# Shaping a Helical Minibinder Against TdiR

How can a small helical protein cover a greasy patch while satisfying the charges around its rim? This site on the transcriptional regulatory protein TdiR poses that problem, with leucine, valine and alanine side chains lying among polar, acidic and basic ones.

Target sequence: MRPIAIIDDDIAVRDALTLLFETRGWPAITFESAENFLQEAEAVDFSCLVIDVRMTGMSGLELFTRIKQTEYLPPVIFLTGHGDVAMAVAAVKEGAADFLEKPCDNRVLVGKIQTYLDQDQAQRGEWEARQSLSDQLDNLTPREREVLRELLAGKLNKQIADTLTISIKTVEVHRARIYTKLRVRSAVELAALLKDVPLTAISGKN

Starting binder, 67 residues: MKEEERIKKAIERIKKKLIKLYKELKELIKSGDNSEDSRKKIRTLKKKIFYLRSALEFFVEEWKEIQ

Structure prediction before any mutation:
């Protein structure tokens, strides 16, 4: 299990949250500042990030702005003091998973952490699967990519042959090679495999 | 049973930490030092005690629920 990151400049909060999470069987790593986190860690290495909104130096919101540019962002939960609700709502609109006002009820906090750990596991699995498909697509030749794009655009073999100025038999051979490389056995399996893949990801032109 | 053991150990650790922190707080207050450094230490200790008491209450309730 990937650890939870705790980013808070208050040692009392860091120690209490670490004890709470580790007693639940959730490993945790603490950071005393946003700068400390940025120097030593990457957000993708954590199952969830718990970030204090107001910290000395860089704020939790500034940290979030920097880390949300990653390809995969684990769930982020802000801990907010009194009077910071508007900032926390804005952070959720910008892609944070949630916020909690300090001091928070430990039952509420533990329940939310469990939810977001489950969410990370699911979302990360989907993200990792897409990366593996990207590798399979990279194994296609430029000509096979051209044929695949035409297939996904709904063209018949005759139309593909005309568009690419090749024979229908050559189209059929390329289709067979695509099926082998992508490990699919039918047009239905191919469509299911690529249903969420944009045509730009297949292009590979140049 | 691993969860039950972790809860028991957490309760014992928290109680020991609280005893130490209450003793430290009592010593600072008894000293009568009104310096900024002393006031800051007292605030930090009170905050540590607050969060540890909250964690203790949570684990005591979890312990009762598994009995």
């Amino acid at each position: 299990m990937r650890p939870i990151a705790i980013i808070d400049d208050d040692i009392a909060v860091r120690d209490a949250l670490t004890l709470l999470f580790e007693t639940r069987g959730w490993p945790a790593i603490t950071f005393e500042s946003a700068e400390n986190f940025l120097q030593e860690a990457e957000a993708v290495d954590f199952s969830c990030l718990v970030i204090d909104v107001r910290m000395t130096g860089m704020s939790g919101l500034e940290l979030f702005t920097r880390i949300k540019q990653t390809e995969y962002l684990p769930p982020v939960i802000f801990l907010t003091g009194h009077g910071d609700v508007a900032m926390a709502v804005a952070a959720v609109k910008e892609g944070a998973a949630d916020f909690l006002e300090k001091p928070c009820d430990n039952r509420v906090l533990v329940g939310k952490i469990q939810t977001y750990l489950d969410q990370d596991q699911a979302q990360r699995g989907e993200w990792e699967a897409r990366q593996s498909l990207s590798d399979q697509l990279d194994n296609l030749t430029p000509r096979e990519r051209e044929v695949l794009r035409e297939l996904l655009a709904g063209k018949l073999n005759k139309q593909i042959a005309d568009t690419l100025t090749i024979s229908i038999k050559t189209v059929e051979v390329h289709r067979a090679r695509i099926y082998t490389k992508l490990r699919v056995r039918s047009a239905v399996e191919l469509a299911a495999l690529l249903k969420d893949v944009p045509l730009t990801a297949i292009s590979g032109k140049n | 049973m691993k969860e039950e053991e972790r809860i028991k150990k957490a309760i014992e650790r928290i109680k020991k930490k609280l005893i130490k922190l209450y003793k430290e707080l009592k010593e600072l207050i008894k000293s009568g030092d009104n310096s900024e450094d002393s006031r800051k230490k007292i605030r930090t200790l009170k905050k540590k005690i607050f969060y540890l008491r909250s964690a203790l209450e949570f684990f005591v309730e979890e312990w009762k629920e598994i009995q």

All structures and binding outcomes here are computed predictions, and none comes from an experiment. Each trial makes one change to the baseline, meaning the best design so far.

## Trial 1: Phe58Glu

What happens when Phe58, in the binder's second helix, becomes glutamate?

Predicted affinity decreases sharply. Phe58 rests against the target's Leu20, Asn106, Arg107 and Val110, whereas the variant has no reliably modelled placement. Although Arg107 offers a positive charge, glutamate probably cannot make up for the ring's nonpolar surface. The starting design remains the baseline.

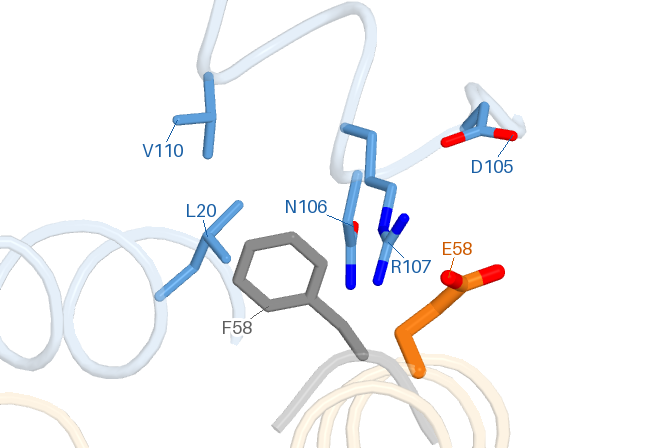
Phe58Glu, with the old side chain gray, the new one orange, and target residues including Leu20, Arg107 and Val110 blue. These views use one predicted model apiece and draw its polar contacts as dashes; only those that persist from model to model count as bonds in the text.

## Trial 2: Phe58Pro

How does the design fare with proline at the same position?

It is expected to be a much weaker binder, so Phe58 stays. No dependable complex emerges. Proline is nonpolar, but it lacks the reach of phenylalanine and the backbone NH that a helix uses for hydrogen bonding. Lost packing and a distorted helix may both contribute.

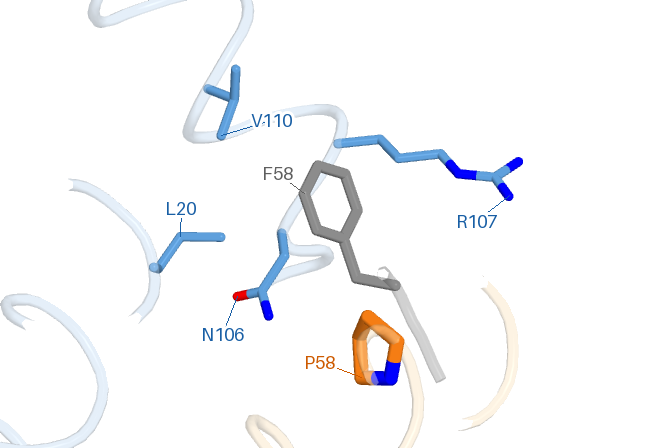
Phe58Pro beside the target's Leu20, Asn106, Arg107 and Val110.

## Trial 3: Phe59Tyr

What does adding a hydroxyl to the binder's neighboring ring, Phe59, do?

Predicted affinity decreases, and the change is dropped. Phe59 lies against the target's Leu20 and Thr23, while the tyrosine's contacts are uncertain. The hydroxyl makes the side chain longer and more polar, which may be awkward against a leucine that offers it no hydrogen bond.

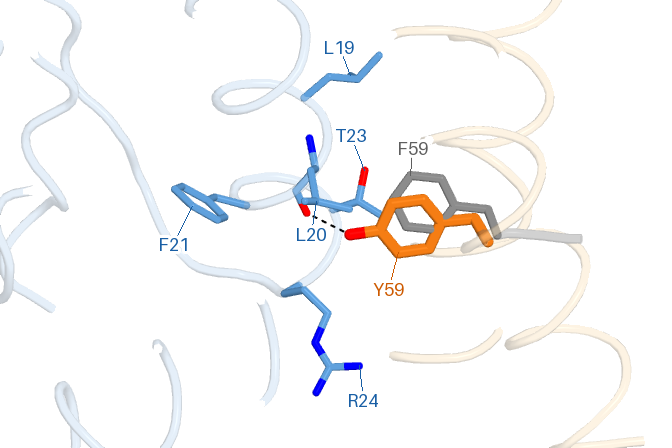
Phe59Tyr with target residues including Leu19, Leu20 and Thr23.

## Trial 4: Ile7Gln

What follows when Ile7, in the binder's first helix, becomes glutamine?

The result is a large decrease in predicted affinity, so Ile7 is retained. It only grazes the target's Thr23, too little contact to explain why the variant cannot be placed with confidence. Perhaps a nonpolar side chain here supports the binder's own fold.

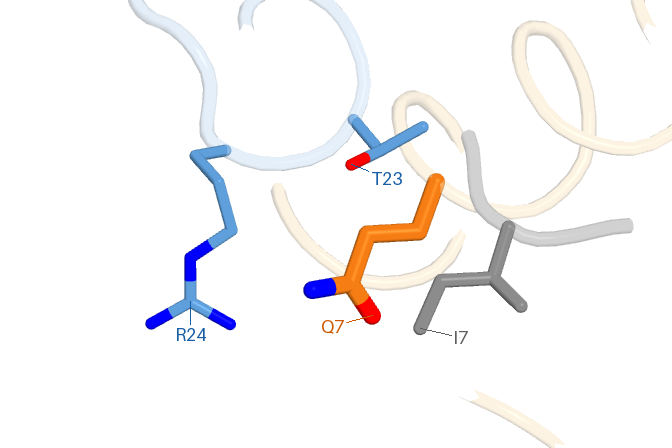
Ile7Gln near the target's Thr23 and Arg24.

## Trial 5: Glu62Tyr

How does tyrosine compare with Glu62 in the binder's second helix?

A far weaker binder is expected, and the baseline holds. Glu62 forms a salt bridge, a pairing of opposite charges, with the target's Arg24. The variant's position on the target is unresolved, but neutral tyrosine cannot make that pairing, a likely reason for the loss.

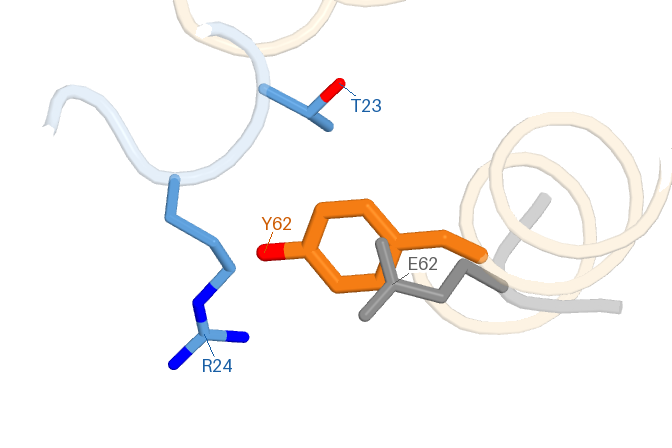
Glu62Tyr alongside the target's Thr23 and Arg24.

## Trial 6: Ala10Leu

What is the effect of enlarging Ala10, in the binder's first helix, to leucine?

Predicted affinity decreases steeply, and leucine is not kept. The alanine's methyl group meets the target's Thr23, while the variant yields no trustworthy arrangement. Leucine may extend too far for the space available in this baseline.

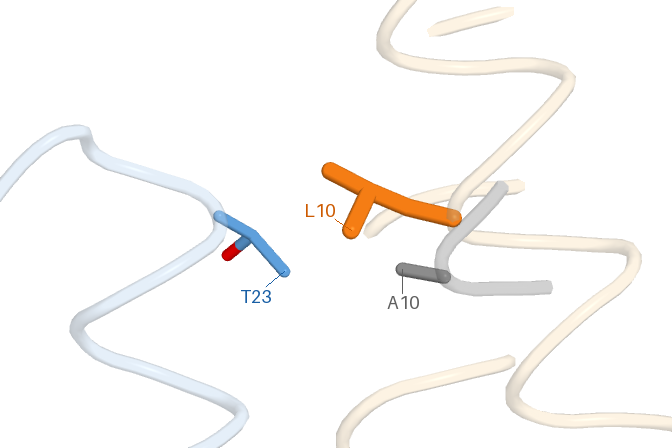
Ala10Leu next to the target's Thr23.

## Trial 7: Arg6Ser

How does the binder respond when Arg6, in its first helix, becomes serine?

It is expected to be a weaker binder, so Arg6 remains. Arginine donates a hydrogen bond to the backbone of the target's Thr23. Serine can form hydrogen bonds too but is probably too short for this one, though its contacts cannot be assigned reliably.

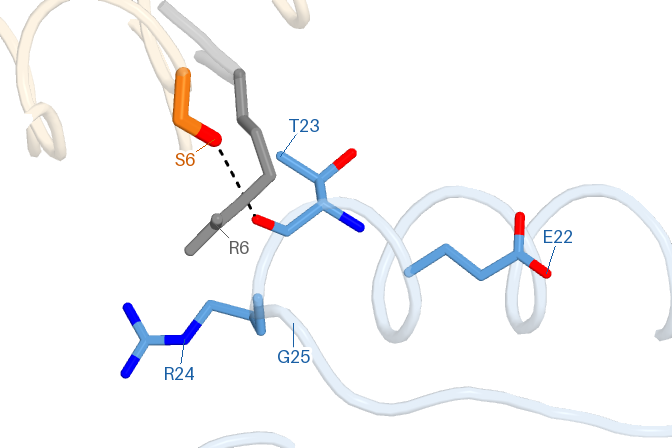
Arg6Ser with the target's Glu22, Thr23, Arg24 and Gly25.

## Trial 8: Ile7Leu

What comes of exchanging the binder's Ile7 for its isomer, leucine?

Predicted affinity is essentially unchanged, and the baseline keeps isoleucine. Both side chains merely brush the target's Thr23. Taken with the glutamine result, this suggests that nonpolar character matters more here than the exact branching.

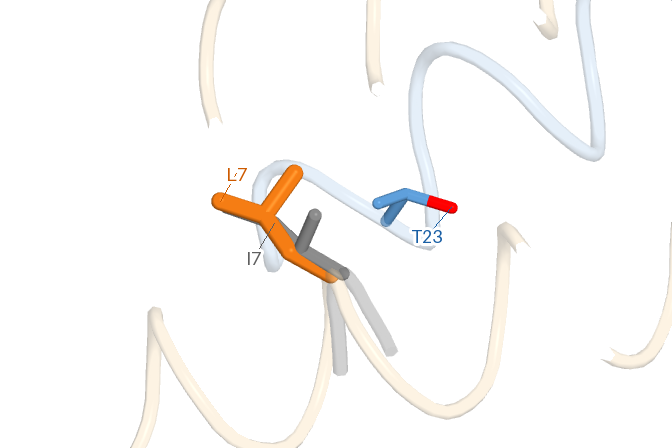
Ile7Leu near the target's Thr23.

## Trial 9: Glu62Arg

What does reversing the charge of the binder's Glu62 with arginine do?

The reversal greatly decreases predicted affinity and is discarded. The salt bridge to the target's Arg24 is no longer possible, and no clear binding geometry emerges. Two positive side chains would plausibly repel where opposite charges attract in the baseline.

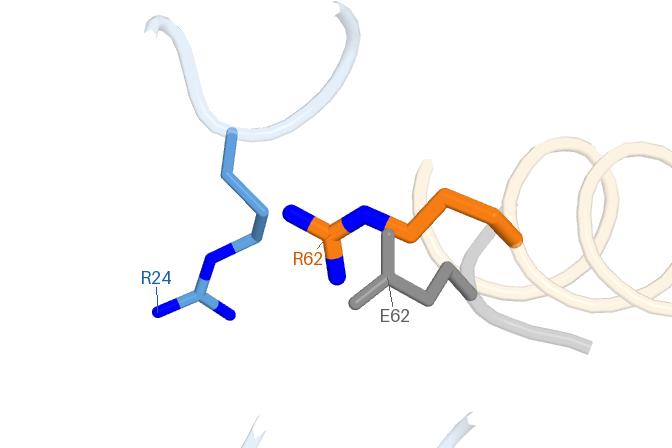
Glu62Arg with the target's Arg24.

## Trial 10: Glu62Asp

And if the binder's Glu62 becomes aspartate?

This variant is also expected to be a much weaker binder, with no convincing modelled complex. Aspartate keeps the negative charge but is one methylene shorter. Together, the three replacements suggest that pairing with the target's Arg24 takes both charge and reach. Glu62 stays.

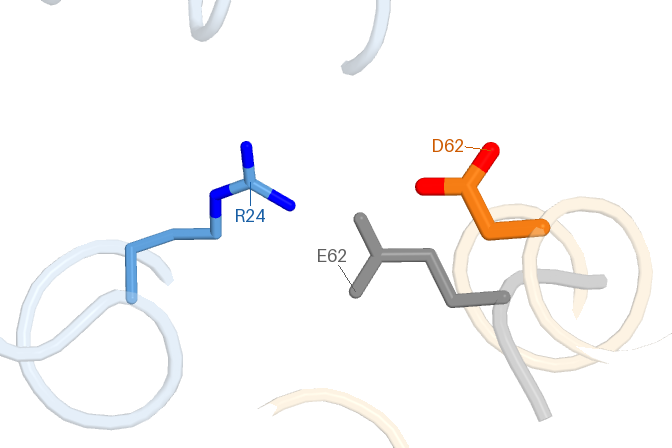
Glu62Asp beside the target's Arg24.

## Trial 11: Tyr51Asp

How does aspartate fare in place of Tyr51 in the binder's second helix?

Predicted affinity decreases by a wide margin, leaving the baseline as it is. Tyr51 covers the target's Ala12, Val13 and Ala16, whereas the variant's placement is uncertain. These small nonpolar residues probably suit a broad ring far better than a short carboxylate, which is costly to remove from water.

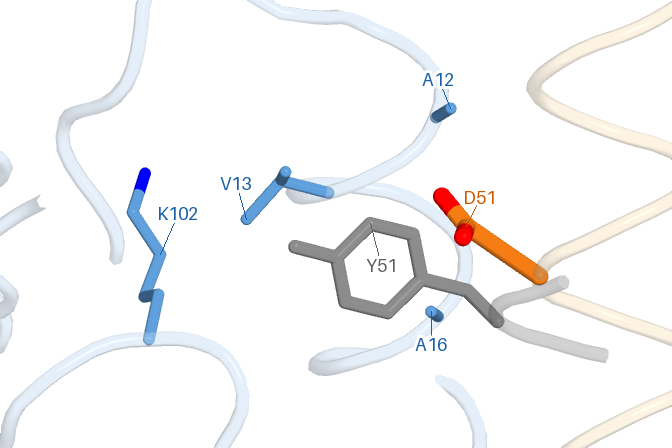
Tyr51Asp with the target's Ala12, Val13, Ala16 and Lys102.

## Trial 12: Phe59Thr

What happens when the binder's Phe59 becomes threonine?

A weaker binder is expected, and the change is set aside. The ring's contacts with the target's Leu20 and Thr23 have no dependable counterpart in the variant. Threonine is small, partly polar and less comfortable in a helix, any of which could matter.

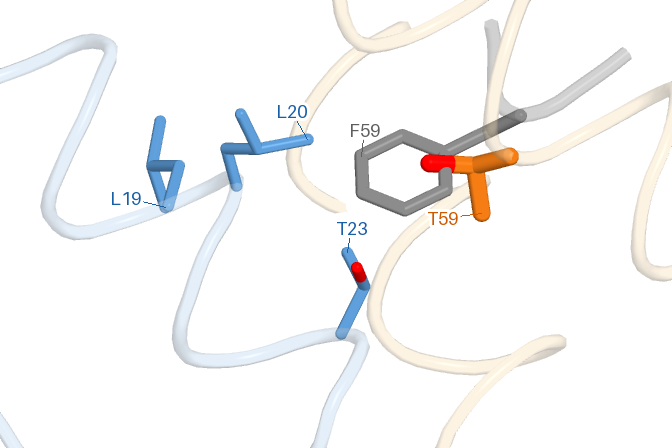
Phe59Thr near the target's Leu19, Leu20 and Thr23.

## Trial 13: Phe59Leu

What happens when the binder's Phe59 becomes leucine?

Predicted affinity increases, and Phe59Leu enters the baseline. Where phenylalanine meets the target's Leu20 and Thr23, leucine keeps only Thr23. In the binder's first helix, Arg13 gains a salt bridge to the target's Glu22, while Ala10 loosens from the target's Thr23 and Ile14 loses its contact with the target's Leu19.

Leucine is smaller than phenylalanine and, unlike tyrosine or threonine, entirely nonpolar. It may let the helices settle differently without bringing a hydroxyl into the interface.

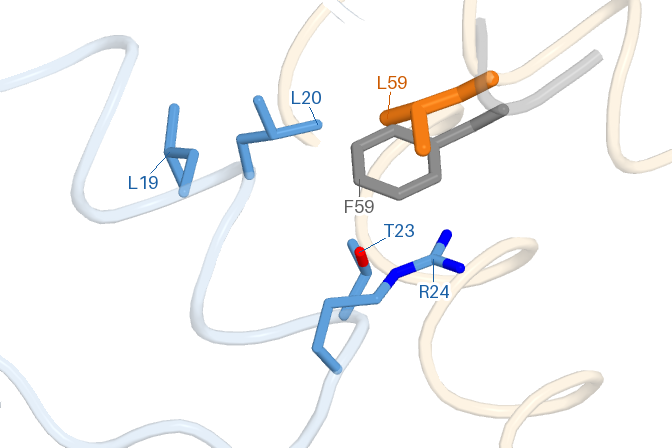
Phe59Leu with the target's Leu19, Leu20, Thr23 and Arg24.

## Trial 14: Ala10Val

With Leu59 in place, how does valine compare with the binder's Ala10?

The design is expected to be a much stronger binder and becomes the baseline. Ala10 only skims the target's Thr23, but Val10 nestles against the target's Leu19, Glu22 and Thr23. The gain comes despite the loss of a salt bridge from the binder's Glu61 to the target's Arg107.

Valine branches close to the backbone and seems to fill a shallow space that leucine might overfill. However, Ala10Leu is tested alongside Phe59, so size alone may not explain the difference.

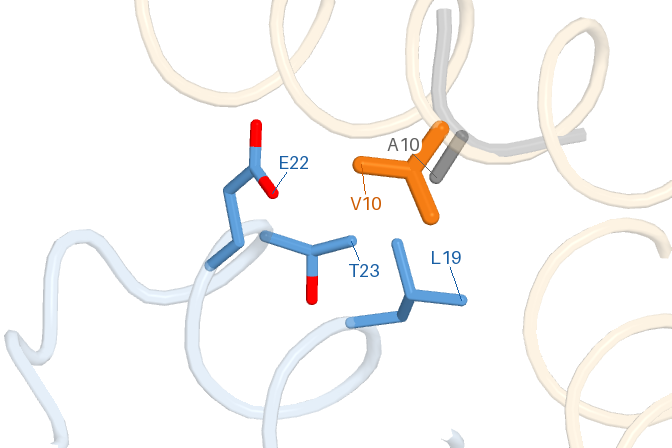
Ala10Val beside the target's Leu19, Glu22 and Thr23.

## Trial 15: Arg6Phe

What does phenylalanine do in place of the binder's Arg6?

Predicted affinity decreases sharply, so arginine is retained. In this baseline, Arg6 lies along the target's Thr23 and Gly25 and hydrogen bonds to the Thr23 backbone. The variant cannot be positioned reliably. As serine also loses ground, the position appears to need both length and a hydrogen bond donor.

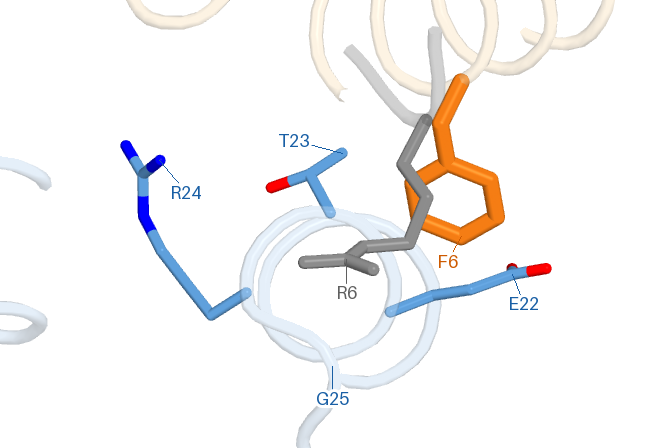
Arg6Phe with the target's Glu22, Thr23, Arg24 and Gly25.

## Trial 16: Arg13Lys

How does lysine compare with Arg13 in the binder's first helix?

Predicted affinity stays about level, and the baseline keeps Arg13. Each forms a salt bridge with the target's Glu22, suggesting that either long, positive side chain serves here.

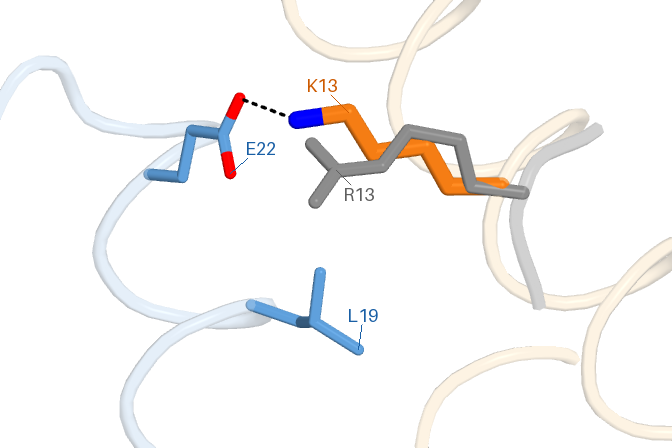
Arg13Lys near the target's Leu19 and Glu22.

## The design with Phe59Leu and Ala10Val

The best design overall carries Phe59Leu and Ala10Val and is expected to be a far stronger binder than the starting design.

Final sequence: MKEEERIKKVIERIKKKLIKLYKELKELIKSGDNSEDSRKKIRTLKKKIFYLRSALEFLVEEWKEIQ

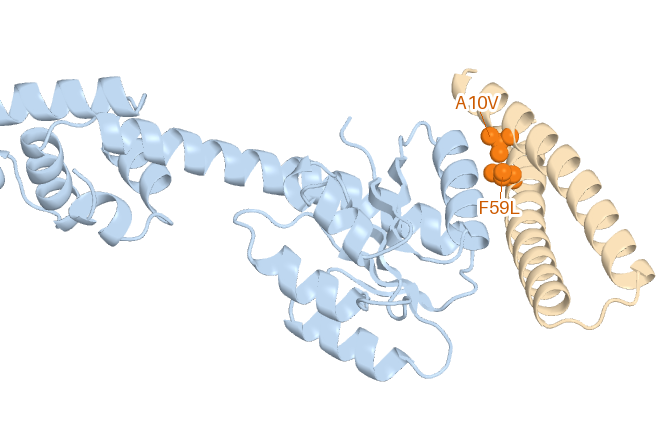
The final complex, with the target pale blue, the binder pale orange, and the Ala10Val and Phe59Leu side chains as orange spheres.

## What TdiR wants from a binder

The predictions favor keeping two aromatic anchors on the binder's second helix. In the final model, Phe58 sits against the target's Leu20, Asn106, Arg107 and Val110, and Tyr51 against the target's Ala12, Val13 and Pro103. Around the target's Thr23, they favor modestly sized aliphatic side chains on the binder: valine at 10, leucine at 59, and isoleucine or leucine at 7.

At the polar rim, reach appears to matter along with chemistry. The favored binder has Glu62 for the target's Arg24, Arg6 for the target's Thr23 backbone, and arginine or lysine at 13 for the target's Glu22. The binder's Glu3, Lys47, Ser54 and Glu65 also make modelled polar contacts, with the target's Arg24, Asp10, Asn106 and Arg107 respectively, though no trial tests them.

The predictions argue against acidic replacements for the binder's aromatic anchors, proline at 58, polar side chains at 7 or 59, and leucine at 10, at least alongside Phe59. They also disfavor giving up the charge or length of Glu62, or the long hydrogen bond donor at position 6.